Researcher: A tyrosine on the first helix marks one end of this site. The target is a four helix bundle protein from the Patescibacteria group, possibly one domain of it, with this sequence: MNVIHTIKQVYSALYQTGNKLTKRDKLGIHAQIENIALEIMSDIINASISNKILKQTYLEHSRTSLEILKHLVRTEYELKIIDQKTYIRIEGLLIETSKQINGWLKYITQNPTK

The starting design is an 85-residue minibinder: SEIEELLEELKELKEELKSFLDEIRENDDPLDPGTVNSISQIFIQAFRVYMRLKEESEEEGDEEAEEEADELLEDMAERLDSFIR

Co-folded model of the target and the binder:
Amino acid sequence: MNVIHTIKQVYSALYQTGNKLTKRDKLGIHAQIENIALEIMSDIINASISNKILKQTYLEHSRTSLEILKHLVRTEYELKIIDQKTYIRIEGLLIETSKQINGWLKYITQNPTK
Amino acid sequence: SEIEELLEELKELKEELKSFLDEIRENDDPLDPGTVNSISQIFIQAFRVYMRLKEESEEEGDEEAEEEADELLEDMAERLDSFIR
């Protein structure tokens, strides 16, 4: 399972994008986006090393945070803070992260004693 | 230099993470939430250091530091991935 690598790619793309923004946008909406991505990374790591009950809780929280993150990244695109190419790249990584988290949740719920 | 300081910090965080994960494998006890949070915070701090190190190394053109940073963080990420069950 490579979800830690995928969320690392999300944050790296967001960080590189932030370096190209105006100070207002980098320290404003984009800073919130970066913080949420780190929270998701923390949730994923906590899930990886926790027992099954706590794994599910962390993964469900990360899924909610991903939806918020997706909306904020779209807002950056709609406000023309990031271009379409950047938006499509980041959204693709977010969708992949969601697929990996959902697959992990499905595995946990199919094997409730593990 | 700042690059050297960041590399030292990243190496220390990698060793700290390795030590935590090795202890968990040797002990079969359930992890408490405080230990779980400590491990995730070590990696988050390492990733913050890694991102600063990549930025500074790119500005200075220090390709050796960039490669070392990538290797250190990848090793940490692989250690965490091996823990997923």

How does it sit?

Modeller: Its second helix lies across the target, running from the target's Ile49 and Asn46 past Ile45 and Met41 to that tyrosine, Tyr15. Its third helix adds contacts alongside. All structures and outcomes here are computed, so they are plausible but untested. Each step mutates the binder and is compared with the best design so far.

Researcher: What does histidine in place of Glu55, in the second helix, do?

Modeller: Predicted affinity is higher, and the mutation is kept. Glutamate hydrogen-bonds to the target's Tyr15, whereas histidine packs against both Tyr15 and Asn19. Its flat ring probably offers the tyrosine a broader surface.

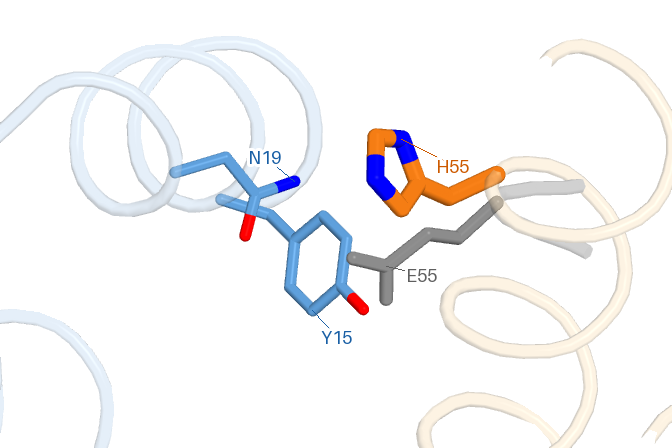
Histidine in place of Glu55 by Tyr15 and Asn19, with the old side chain gray, the new one orange and target residues blue. Throughout, dashed lines are the polar contacts of just the one model drawn; some don't hold up in repeat predictions, and the text doesn't count them.

Researcher: And tryptophan in place of Ser40 with tyrosine in place of Phe47, in the same helix?

Modeller: That ranks far worse. Ser40 hydrogen-bonds to the target's Ser42 and Asn46 and touches Ile45, while Phe47 rests on the target's Lys8, Tyr11 and Met41. The variant has no reliable docking arrangement. Tryptophan may be too bulky, but the tyrosine could also be responsible.

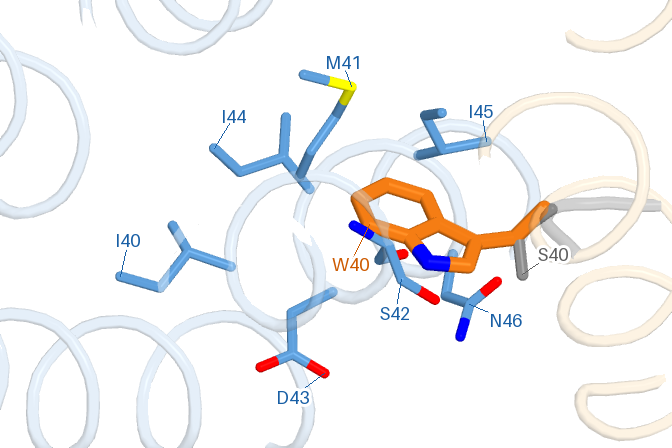
Tryptophan in place of Ser40, overlaid on the earlier pose, near target Met41, Ser42, Ile45 and Asn46.

Researcher: What about valine in place of Ile39 and aspartate in place of Ser40?

Modeller: The ranking hardly moves. Valine still meets the target's Ile49, and aspartate preserves serine's hydrogen bonds to target Ser42 and Asn46. A short polar side chain seems to fit at 40, though the binder shifts and trades contacts elsewhere.

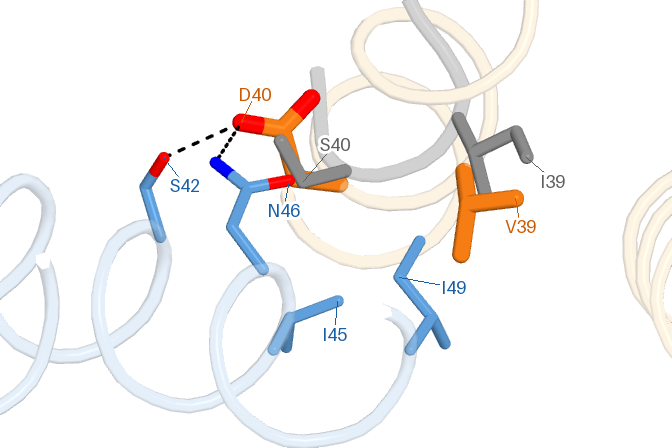
Valine in place of Ile39 and aspartate in place of Ser40, with target Ser42, Ile45, Asn46 and Ile49.

Researcher: Methionine in place of Val36, early in that helix?

Modeller: Predicted affinity is about the same. Valine touches the target's Asn46 and Ile49; the longer methionine keeps Ile49 and exchanges Asn46 for Ser50, apparently an even trade.

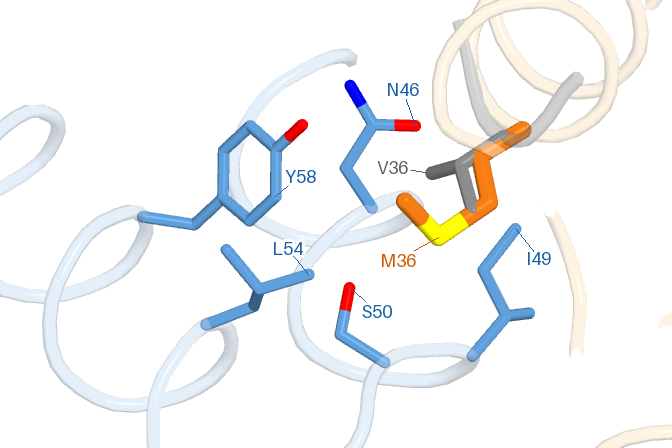
Methionine in place of Val36, near target Asn46, Ile49 and Ser50.

Researcher: How does glutamate in place of Pro33, at the helix's start, fare?

Modeller: It brings a large predicted gain and is carried forward. Both residues only graze the target's Leu54 and Tyr58, so direct contact doesn't explain it. Elsewhere, binder Val36 reaches target Tyr58, binder Asn37 hydrogen-bonds to target Asn46, and binder Phe47 meets target Leu38. The helix may settle differently.

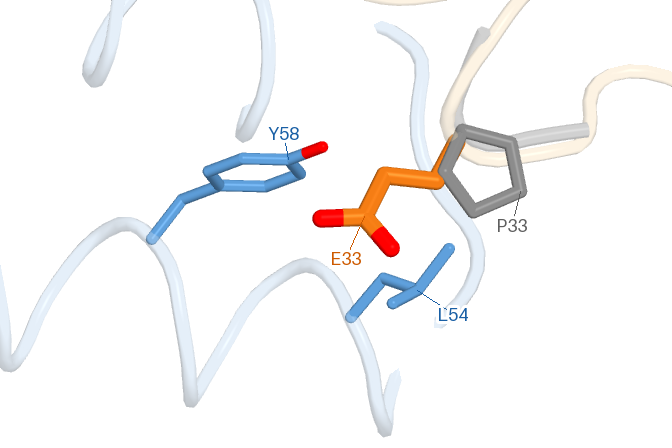
Glutamate in place of Pro33, with target Leu54 and Tyr58.

Researcher: Take leucine in place of Phe43 with valine in place of Ile44, mid-helix.

Modeller: The pair is predicted to improve binding, and both stay. Position 43 still lies against the target's Ile45, and 44 against its Leu38, Met41 and Ser42. Binder Leu31 and Leu80 pick up target Ile49, while some other contacts lapse. Smaller hydrophobic side chains may fit more comfortably, but neither mutation can be credited alone.

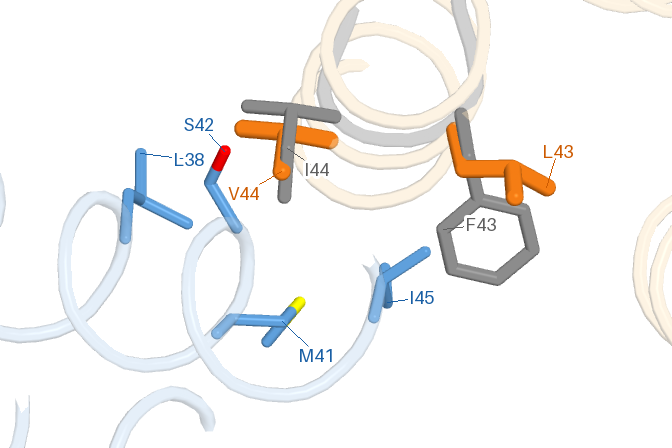
Leucine in place of Phe43 and valine in place of Ile44, against target Leu38, Met41, Ser42 and Ile45.

Researcher: Glutamate in place of Arg52, farther along?

Modeller: It ranks much the same. Arginine leans on the target's Tyr15 and glutamate scarcely reaches it, so neither that contact nor the positive charge appears essential.

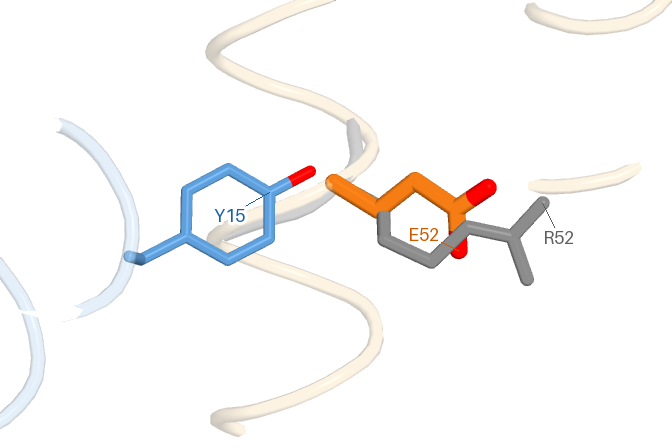
Glutamate in place of Arg52, beside target Tyr15.

Researcher: What happens with aspartate in place of Ala77, in the third helix?

Modeller: This is a better predicted binder and becomes the best design so far. Alanine has no lasting contact, whereas aspartate forms a salt bridge with the target's Lys8. Pairing those opposite charges probably outweighs binder Leu31 and Leu80 slipping off target Ile49.

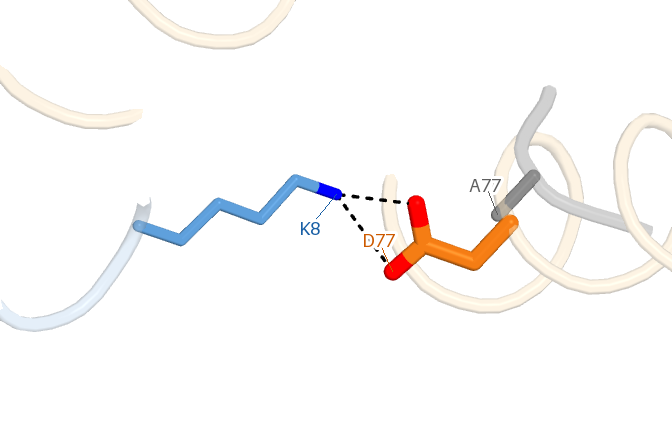
Aspartate in place of Ala77, with target Lys8.

Researcher: Back in the second helix, phenylalanine in place of Met51?

Modeller: The predicted loss is large. Methionine lies along the target's Tyr11, Ser12 and Tyr15. Phenylalanine loses Tyr15, and binder Val44 comes away from target Met41. A rigid ring likely cannot follow this surface as a flexible chain does.

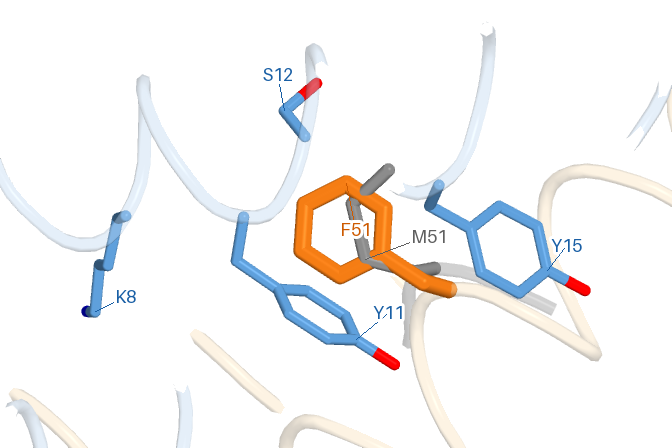
Phenylalanine in place of Met51, near target Lys8, Tyr11, Ser12 and Tyr15.

Researcher: Proline in place of Leu31, in the loop before that helix?

Modeller: Predicted binding is essentially unchanged. Either residue just brushes the target's Ile49. A hydrogen bond appears between binder Glu33 and target Tyr58, without evident net benefit.

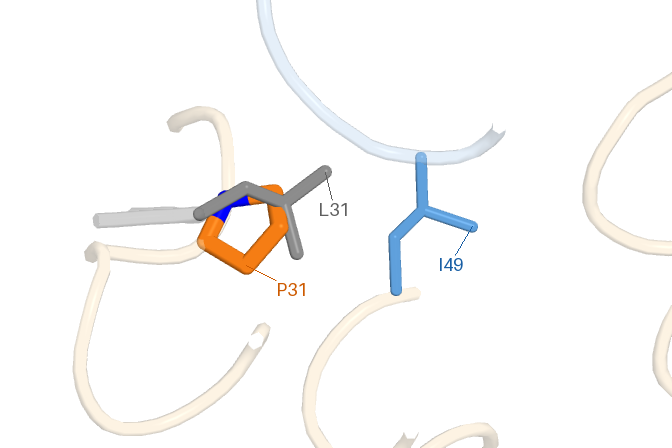
Proline in place of Leu31, near target Ile49.

Researcher: Suppose phenylalanine in place of Met51 comes with methionine in place of Leu73, in the third helix?

Modeller: That is a poorer predicted binder. Phenylalanine again misses the target's Tyr15, and binder Arg48 leaves target Leu38. Neither residue at 73 holds a steady contact, so the contacts don't explain why the drop is milder than with phenylalanine alone.

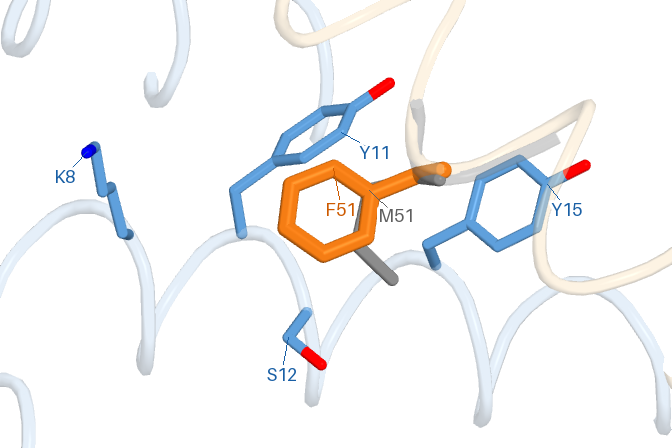
Phenylalanine in place of Met51 in the double mutant, near target Lys8, Tyr11, Ser12 and Tyr15.

Researcher: And alanine in place of Ser40 with valine in place of Phe47?

Modeller: Together they are predicted to impair binding greatly. Alanine still touches the target's Ile45 but lacks the hydroxyl that bonds to Ser42 and Asn46. Valine retains target Lys8, Tyr11 and Met41, though presumably covering less of them than the ring. Either mutation, or both, could account for the loss.

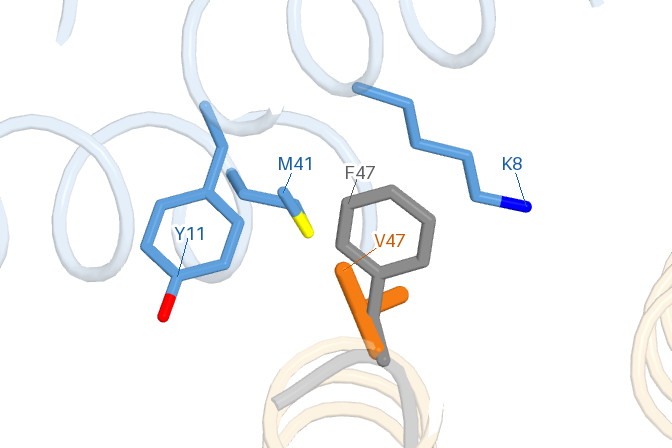
Valine in place of Phe47, against target Lys8, Tyr11 and Met41.

Researcher: Lysine in place of Arg52?

Modeller: There is no clear predicted gain or loss. Lysine packs against the target's Tyr15, which arginine by now only skims. As with glutamate, this contact seems to count for little.

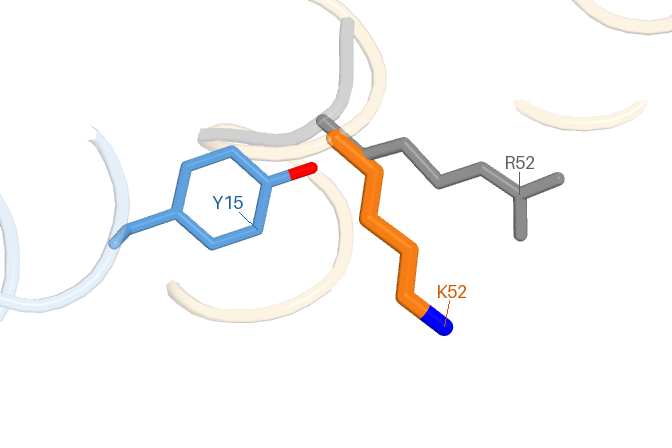
Lysine in place of Arg52, beside target Tyr15.

Researcher: What about going back, with proline in place of Glu33?

Modeller: It ranks about level, so glutamate stays. Both remain at the fringe of the target's Leu54 and Tyr58. The earlier large gain may therefore depend on the surrounding sequence, and it is weak evidence that this position needs glutamate.

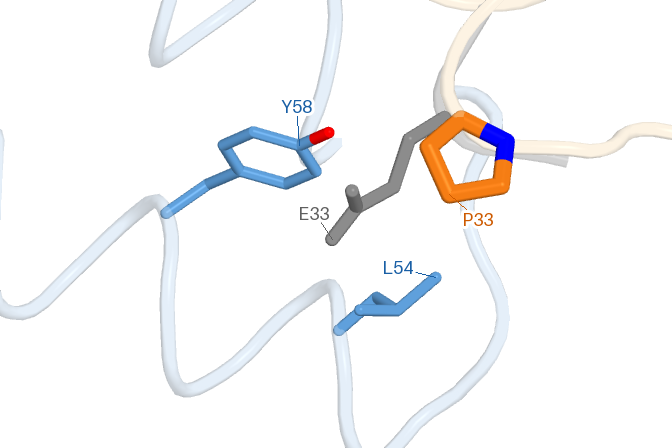
Proline in place of Glu33, with target Leu54 and Tyr58.

Researcher: Glutamate in place of Met51?

Modeller: Predicted affinity holds steady. Glutamate reaches the target's Tyr11, Ser12 and Tyr15 as methionine does, and adds a hydrogen bond to Ser12. Set beside phenylalanine, this suggests that a slender, flexible shape matters more here than hydrophobicity.

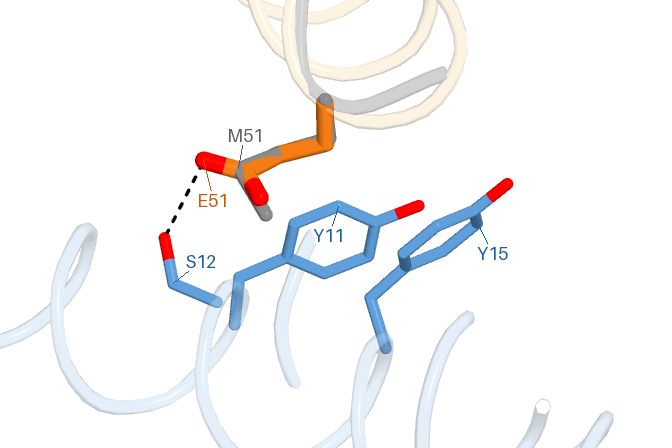
Glutamate in place of Met51, along target Tyr11, Ser12 and Tyr15.

Researcher: Histidine in place of Gln41, in the middle of the second helix?

Modeller: The variant ranks neither better nor worse. Glutamine hydrogen-bonds to the target's Ser42, while histidine finds no stable partner. That bond looks dispensable, perhaps because binder Ser40 also engages the same serine.

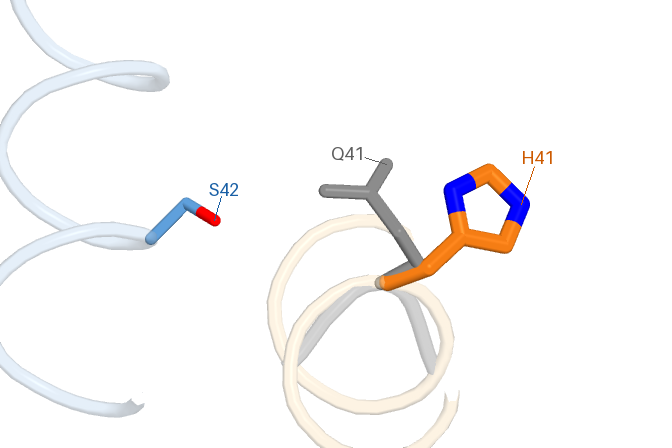
Histidine in place of Gln41, near target Ser42.

Researcher: And phenylalanine in place of Leu80, in the third helix?

Modeller: It makes little difference to predicted binding. Leucine hardly reaches the target's Ile4, Ile45 and Ile49, whereas the larger ring packs against Ile45 and Ile49. The contacts don't show why that brings no gain.

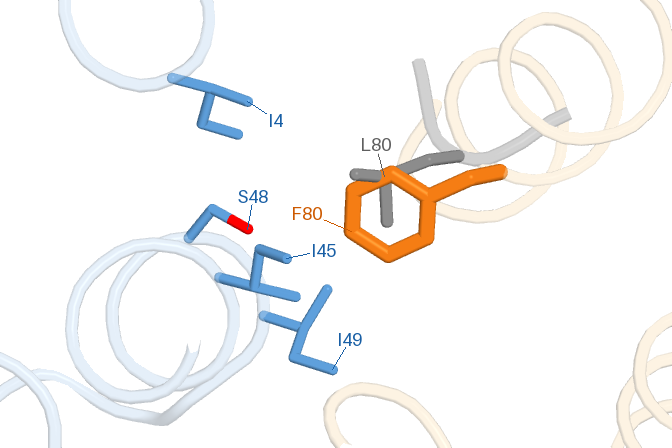
Phenylalanine in place of Leu80, near target Ile4, Ile45, Ser48 and Ile49.

Researcher: Which design is best overall?

Modeller: The one carrying Glu33, Leu43, Val44, His55 and Asp77. It ranks far better than the start and has a confidently predicted interface, in which His55 also hydrogen-bonds to the target's Asn19. Its sequence is: SEIEELLEELKELKEELKSFLDEIRENDDPLDEGTVNSISQILVQAFRVYMRLKHESEEEGDEEAEEEADELLEDMDERLDSFIR

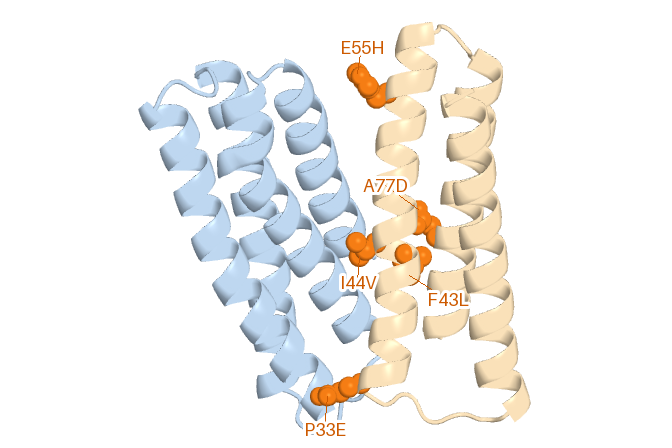
The final complex, with the target pale blue, the binder pale orange and side chains that differ from the start as orange spheres.

Researcher: So what does this target want from a binder?

Modeller: The predictions favor a helix with modest hydrophobic side chains at binder positions 36, 39, 43 and 44, covering the target's Ile49, Ile45, Met41 and Leu38. They favor a short hydrogen-bonding residue at 40, facing target Ser42 and Asn46, and phenylalanine at 47, against target Lys8, Tyr11 and Met41, although the evidence for those two comes only from paired mutations. Around the target's Tyr15, they favor a flexible chain at 51 and histidine at 55. From the neighboring helix, aspartate at 77 complements the target's Lys8.

Binder positions 31, 41, 52 and 80 tolerate the replacements tried, and the case for glutamate at 33 is uncertain. The predictions argue against phenylalanine at 51, and against enlarging 40 and 47 together or trimming both to small nonpolar residues.